The patch that concerns us lies on subunit IIA of a PTS sugar transporter from a Bacillota bacterium. It takes in a helical face, where leucines and alanines sit among lysines, and the loops beside it. The starting minibinder, 71 residues long, covered it with a four-stranded sheet and part of a helix.

The target sequence: MIKVANYISLDRVFLFEEEKDKDTIIRKLCESIALSENITHPQKFTEDILKREKIMSTGIGLGIAIPHTKSEHVKDITIALGVSPSGIEWESLDGKPVHFIVMIAANVSQHNDYLKILAKVALVLKSEKKRNLLIHAGSPKAIYEVFSTL

The starting binder sequence: MREEQKKYFELSYKEARKLLKDNKDNFKKFELKDDDGDDYDIYFLLLGKILLMFISNVDDPDDHKFFVFYF

Computed backbone of the complex, before any changes:
Amino acid sequence: MIKVANYISLDRVFLFEEEKDKDTIIRKLCESIALSENITHPQKFTEDILKREKIMSTGIGLGIAIPHTKSEHVKDITIALGVSPSGIEWESLDGKPVHFIVMIAANVSQHNDYLKILAKVALVLKSEKKRNLLIHAGSPKAIYEVFSTL
Amino acid sequence: MREEQKKYFELSYKEARKLLKDNKDNFKKFELKDDDGDDYDIYFLLLGKILLMFISNVDDPDDHKFFVFYF
């Protein structure tokens, strides 16, 4: 059974109450992932994430964005999570702000594992009840604890 | 590209099932449970640079969702 929380640690969970800048949020999430032993080149990893996001927004609807890369500079899947109760402009196709940012770093060889994790993230977040729990959790620790039960 | 994504954004359940049937050799399928124990089929279909994800409850066809990604 896949548990997304197995790829997250508390220091990669963020509550963005006042930050509204997409680039700043992406860089903060990248910084948290890059402290992991799984990242062999922090700057190039960050560039890979930004390059992917620049091609087309990773906003997939329901207030969810999945900034990601499959990169040679990532040894194994590592995830960072951000929650923005007020919402962030992410240029999503539905024209709505993003409230849940799930950054997924994966190795170039991990396409199938990436898809399984993406599927689980989407399955969890399609639930309005679970989205509401995350929005109202109130702290990175509380967000992490909610996500750990899923 | 954005215009192409938009046409998939609002597919009905029947349209999604037909699209999967028409592309049966090209989709990947995963079987997952949610935390309530419900069984879901998740299909991924790559059409050019567009990745479609279809999530469907095995026992409740009204419980489904499409997501559209640029791959």
């Amino acid at each position: 059974m896949i548990k997304v929380a197995n790829y997250i640690s508390l220091d990669r969970v963020f509550l963005f109450e006042e930050e509204k800048d997409k680039d700043t949020i992406i860089r903060k999430l990248c910084e948290s992932i890059a402290l992991s032993e799984n990242i062999t080149h922090p700057q190039k990893f960050t560039e890979d994430i930004l390059k992917r996001e620049k091609i087309m927004s990773t906003g997939i609807g329901l207030g969810i964005a999945i900034p990601h890369t499959k990169s040679e500079h990532v040894k194994d899947i590592t995830i960072a999570l951000g929650v923005s109760p007020s919402g962030i402009e992410w240029e999503s196709l539905d024209g709505k702000p993003v409230h849940f940012i799930v950054m997924i770093a994966a190795n170039v060889s991990q396409h199938n594992d990436y898809l399984k994790i993406l599927a689980k993230v989407a399955l969890v977040l399609k639930s309005e009840k679970k989205r509401n729990l995350l929005i109202h959790a109130g702290s990175p620790k509380a967000i992490y604890e909610v996500f750990s039960t899923l | 590209m954005r215009e192409e994504q938009k046409k998939y954004f609002e597919l009905s359940y029947k349209e999604a099932r037909k699209l999967l049937k028409d592309n049966k050799d090209n989709f990947k399928k995963f079987e997952l449970k949610d935390d309530d124990g419900d069984d879901y089929d998740i299909y991924f279909l790559l059409l050019g640079k567009i990745l479609l994800m279809f999530i469907s409850n095995v026992d409740d066809p009204d419980d489904h969702k499409f997501f559209v990604f640029y791959f």

Every structure and outcome here was computed, and none rests on a binding measurement.

We began with L32P/F44L. Binder L32, in the first strand, lay against target A119 and K120, while F44, in the second, covered target L115, L118 and A119. The pair was predicted to be deleterious. Proline touched target L123 instead, and the smaller leucine reached only L115. Proline suits strands poorly and leucine covers less surface than phenylalanine, so either swap could have been responsible.

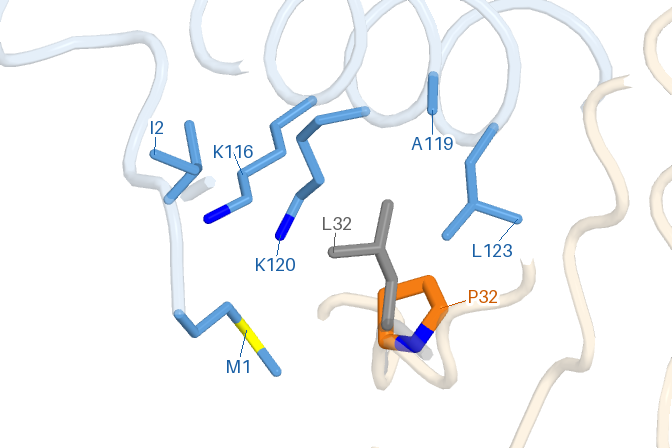
L32P near target A119, K120 and L123, with the old side chain in gray, the new one in orange and target residues in blue. Only one of the repeated predictions is pictured each time, with dashes for its possible hydrogen bonds; some don't hold up in repeat predictions, and the text doesn't count them.

Next came R2K/K33E. Binder R2, in the helix, only grazed target M56 and E91 through L93, and K33 made a backbone hydrogen bond to target K120. This variant ranked about the same and was not kept. The new lysine rested on target M56, while the glutamate touched target M1 and preserved the hydrogen bond. A bond made by the backbone can plausibly survive even a reversal of side-chain charge.

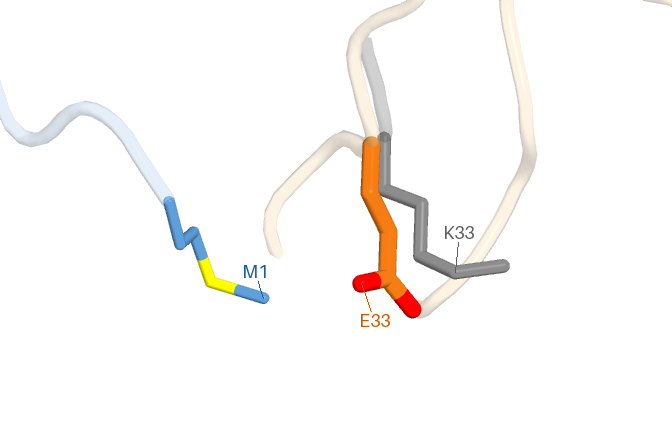
K33E beside target M1.

In L51N/F67V, one swap replaced a leucine that brushed target L115 and L118, and the other a fourth-strand phenylalanine nestled among target I60, L62 and A122. The variant underperformed in silico. Asparagine found no lasting partner, valine retained only I60, and binder F69 lost its own contact with I60. Both swaps removed hydrophobic surface, a likely cost that we cannot divide between them.

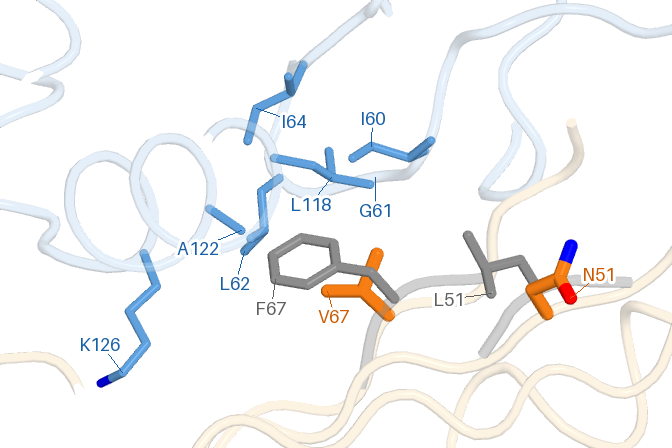
F67V and L51N, with target I60, L62, L118 and A122.

F9Y added a hydroxyl to a helix residue that leaned on target L93 and D94. The swap was predicted to be neutral, and we stayed with the starting design. Tyrosine had the same neighbors, suggesting that the hydroxyl fitted but added little.

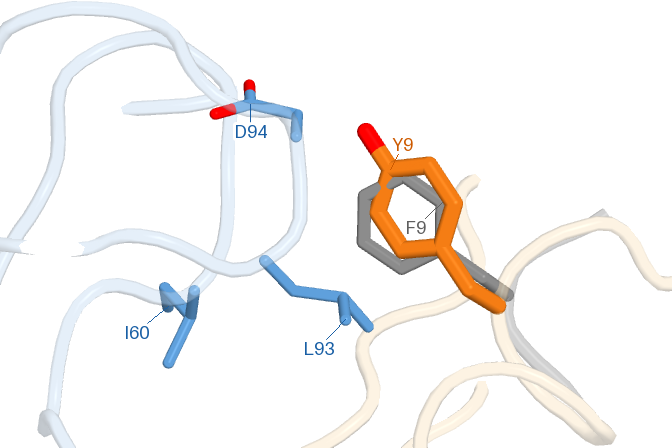
F9Y near target L93 and D94.

We then tried D35P/Y40R. Binder D35, in a loop, formed a salt bridge with target K130 and touched L150, while Y40, in the second strand, lay across target L123 and K126. By the model, this variant was less likely to bind. Proline contacted target L123, V124 and K130 but could not supply the salt bridge. Arginine kept L123 while bringing a positive charge close to K126, and binder K33 lost its hydrogen bond. Both swaps made the binder less complementary to the target's lysines, which may explain the result.

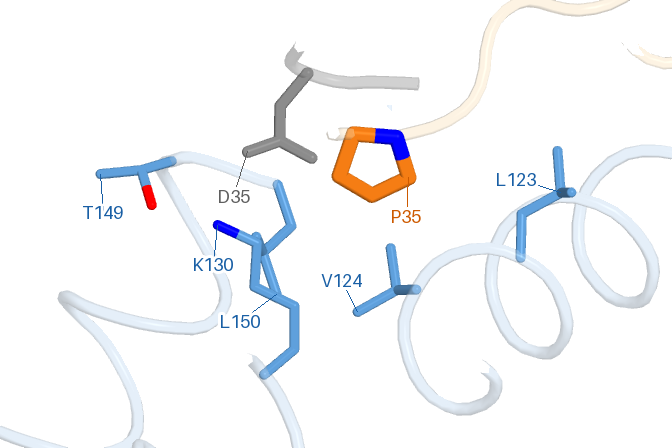
D35P among target L123, V124, K130 and L150.

K28V/I42M altered a lysine that skimmed target H111, N112 and L115, and an isoleucine seated on target A119. It ranked worse. Valine made no consistent contact. Methionine still met A119, but binder M53 lost that residue, and binder L32 and Y40 slipped from target K120 and K126, respectively. Perhaps the longer side chain disturbed its neighbors, although neither swap was tested alone.

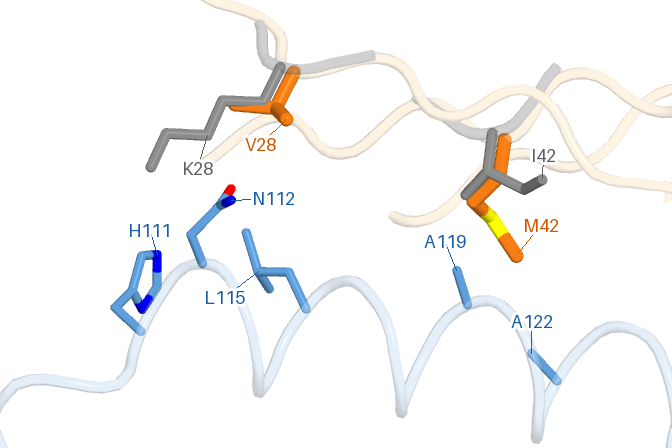
I42M and K28V, with target H111, N112, L115 and A119.

L32G removed the binder side chain resting on target A119 and K120. The result was inferior by the score. Glycine came only faintly into contact with target M1 and L123, and binder D34 and D35 lost target L123 and L150, respectively. Together with the earlier proline variant, this suggested that leucine both fills space against the target helix and steadies its own strand.

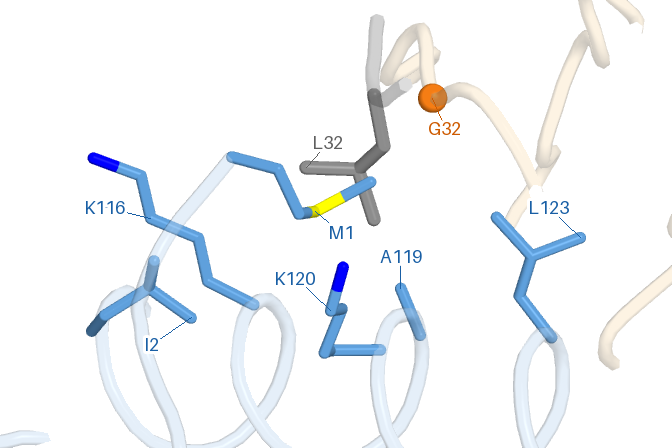
L32G near target A119, K120 and L123.

Our next variant was K65L/F71W. Binder K65 lay along target L62 and K126, and F71, the last residue of the chain, touched target H111. The combination was predicted to be deleterious. Leucine kept the same partners, and tryptophan spread over target K70, H111 and Y114. Elsewhere, though, binder Y40 lost target K126 and binder I55 lost target L123. Extra contact at the edge may not have repaid those central losses, and the cause cannot be assigned to one swap.

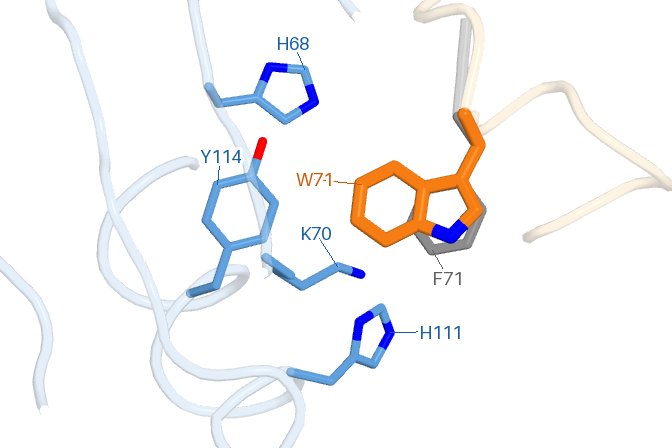
F71W with target K70, H111 and Y114.

F71Q replaced that same terminal ring, the one against target H111, with an amide. It outperformed the starting design in silico and became the best design so far. Glutamine gave up H111 and formed a hydrogen bond with target K70. At an exposed chain end beside a lysine, a polar acceptor may be more useful than an aromatic ring.

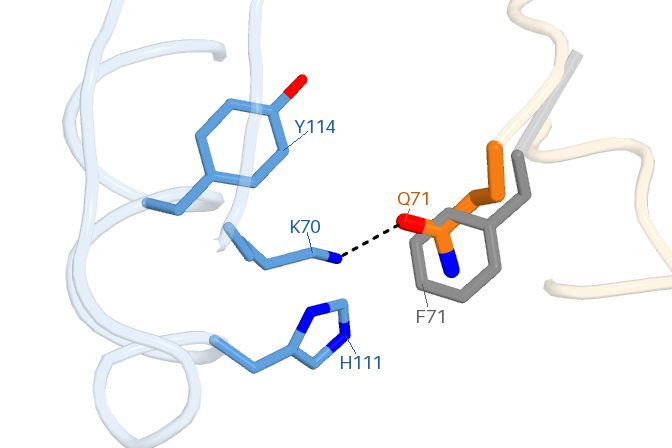
F71Q near target K70, H111 and Y114.

With Q71 in place, we revisited F9Y, the phenylalanine still lying against target L93 and D94. The score could hardly separate this variant from the best design so far, and it was set aside. Tyrosine again reproduced the old contacts, with no sign that its hydroxyl had found a partner.

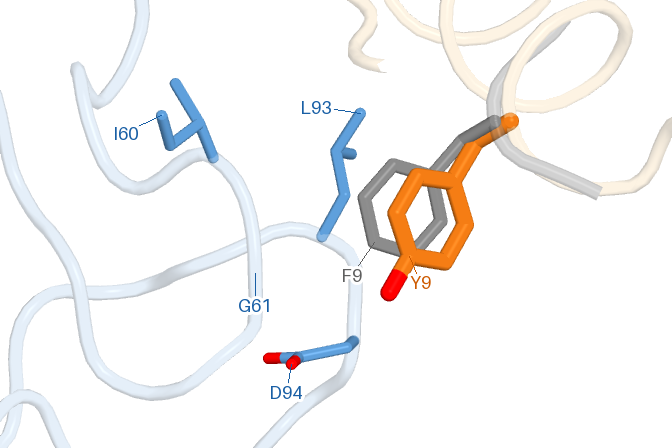
F9Y beside target I60, L93 and D94.

H64Y changed a fourth-strand residue that had no persistent contact with the target. It ranked worse than the best design so far. Tyrosine did not engage the target either, and the only additions were elsewhere, binder F30 meeting target N112 and binder F67 meeting target I64. The contacts do not explain this outcome.

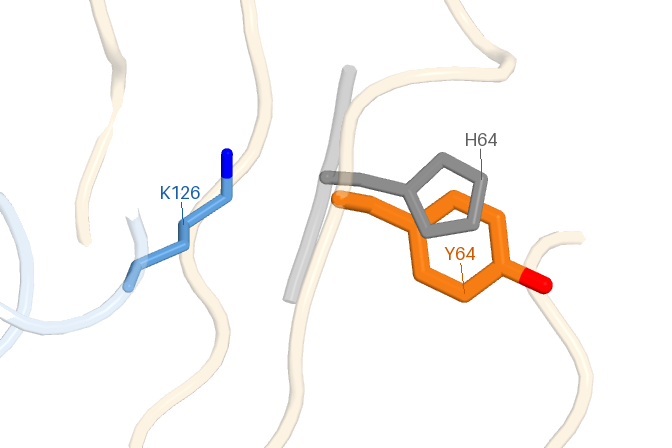
H64Y with target K126.

Y40K took away the binder's ring across target L123 and K126. By the model, the variant was far less likely to bind. Lysine still touched L123 but placed its charge near K126, while binder K65 lost K126 and binder L32 lost target A119. Charge repulsion, added to the loss of aromatic packing, is the likely reason, and it fits the earlier variant with arginine here.

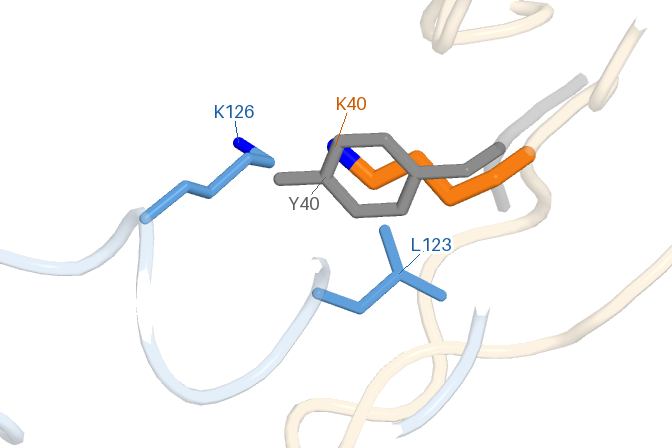
Y40K with target L123 and K126.

Then came Y70L. Binder Y70 made a backbone hydrogen bond to target R52 and rested against target I55 and M56. The predicted effect was neutral, so tyrosine stayed. Leucine preserved the bond and the M56 contact, trading I55 for packing against R52. The aromatic ring therefore seemed dispensable, at least when another hydrophobic side chain took its place.

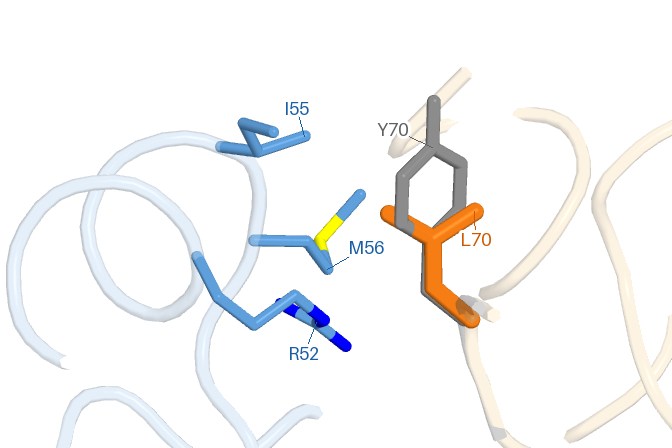
Y70L near target R52, I55 and M56.

D34E lengthened, by one carbon, a first-strand side chain that touched target L123. It ranked far worse. Glutamate kept L123 and formed salt bridges with target K120 and K130. However, binder K33 lost its backbone bond to K120, and binder D35 lost both its K130 salt bridge and its contact with target L150. The longer acid apparently competed with its neighbors for the same lysines, so a new salt bridge has to be weighed against what it displaces.

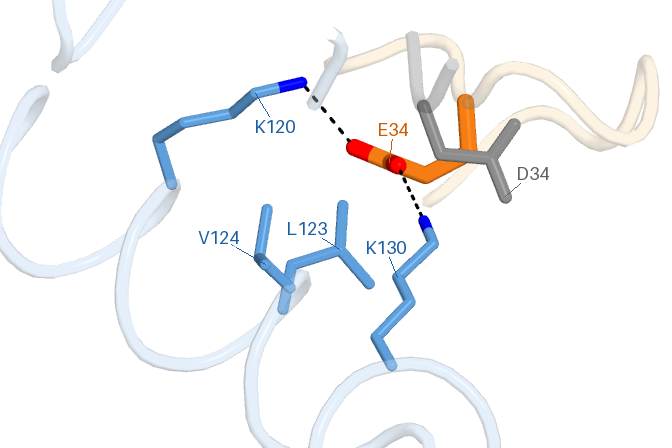
D34E with target K120, L123 and K130.

With Y40T, we put a small, uncharged residue in place of the tyrosine spanning target L123 and K126. This variant underperformed the best design so far in silico. Threonine reached only L123, and the bond from binder K33 to target K120 disappeared. Since no positive charge was introduced, repulsion was probably only part of the story at position 40, with the tyrosine's breadth mattering too.

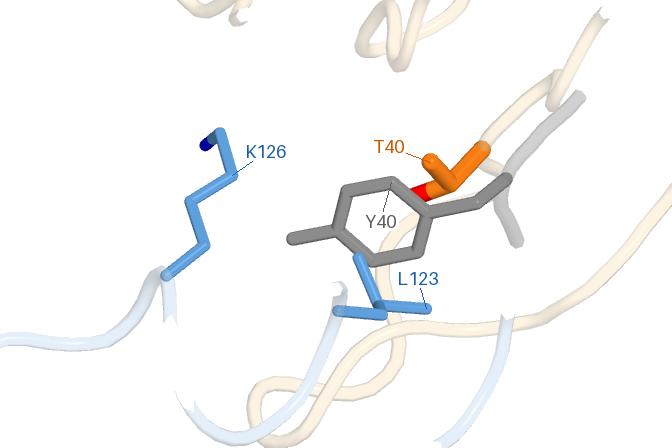
Y40T beside target L123 and K126.

Q5M/F9Y changed neighboring turns of the binder helix, where Q5 touched target M56 and L93, and F9 touched target L93 and D94. The pair was predicted to be beneficial, and it joined F71Q in the best design so far. Methionine kept the glutamine's partners, while tyrosine left L93 and formed a hydrogen bond with D94. Binder R2 also bonded to the backbone of target E91, and binder M1 regained contact with target M56. Methionine plausibly suits those hydrophobic partners better than an amide does. F9Y alone had twice been neutral, which points to Q5M, either by itself or in cooperation with the tyrosine.

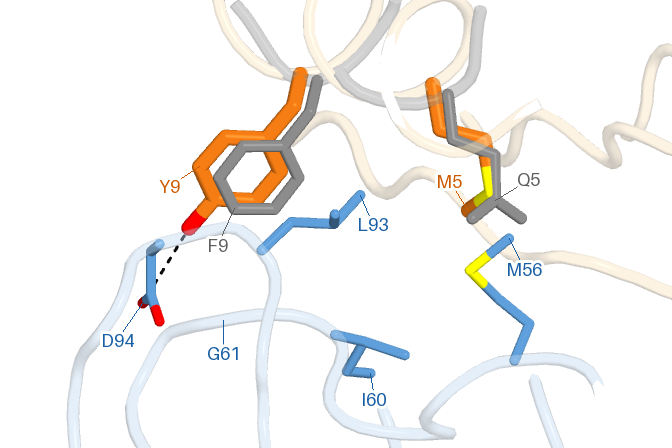
Q5M and F9Y, with target M56, L93 and D94.

V68A trimmed a fourth-strand residue that only just reached target I60. It ranked level with the best design so far and was not carried forward. Alanine remained marginal. Binder Y9 gained contact with I60 and a bond to the backbone of target G59, while binder R2 lost its bond to target E91, changes that may have offset each other.

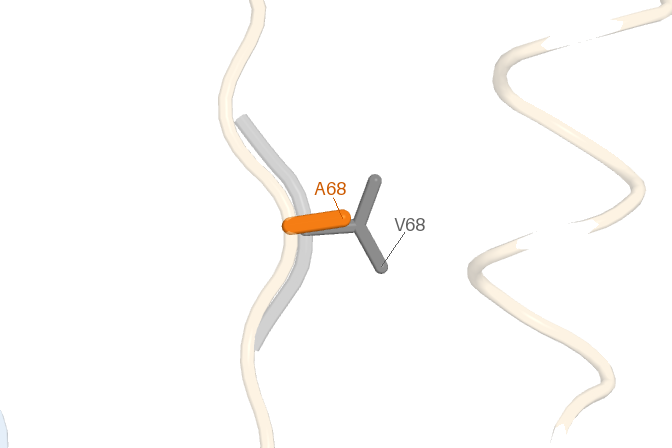
V68A, with no target residue close enough to be drawn.

V68W put a much larger side chain in place of that valine at the fringe of target I60. The variant was inferior by the score. Tryptophan reached target L93, and no loss appeared elsewhere, so the contacts leave the result unexplained. Crowding within the binder is one possibility, consistent with alanine being tolerated.

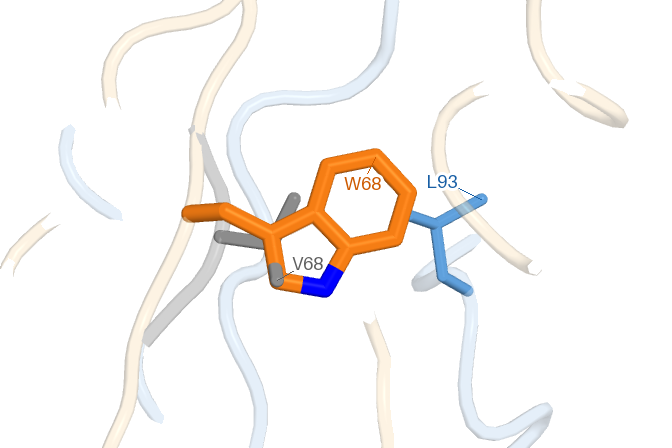
V68W beside target L93.

The best design overall thus carried Q5M/F9Y/F71Q. It ranked far better than the start, and its interface was predicted with confidence, although the bond from binder Q71 to target K70 was not among its final contacts.

The final binder sequence: MREEMKKYYELSYKEARKLLKDNKDNFKKFELKDDDGDDYDIYFLLLGKILLMFISNVDDPDDHKFFVFYQ

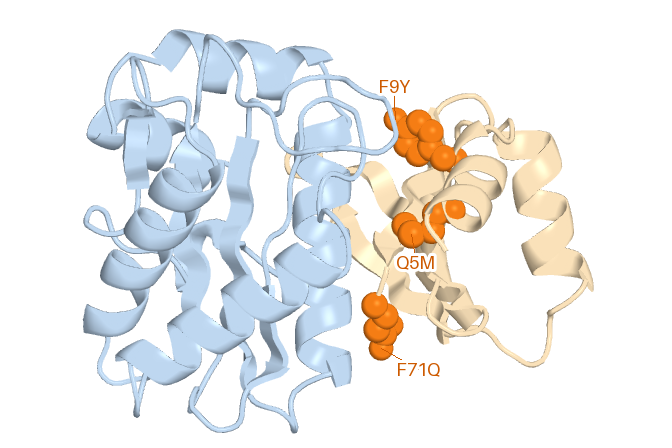
The final complex, with the target in pale blue, the binder in pale orange and the side chains that differ from the start as orange spheres.

So what does this target want? The predictions favor a broad hydrophobic sheet against its helix from L115 to L123, supplied by binder F30, L32, I42, F44, M53 and I55, with binder F67 and F69 extending the cover to target I60. Several of these positions were changed only in pairs or not at all, so the clearest evidence is for keeping L32. They also favor tyrosine at binder position 40, across target L123 and K126, and acidic partners for the target's lysines, with binder D35 meeting K130 and binder D63 meeting K126. Binder positions 33 and 70 bond through their backbones and appeared more forgiving.

At the edges, the predictions favor methionine at binder position 5 together with tyrosine at 9, facing target M56, L93 and D94, and glutamine at 71. They argue against a positive charge or a small side chain at binder position 40, a longer acid at 34, glycine at 32, tyrosine at 64 and tryptophan at 68.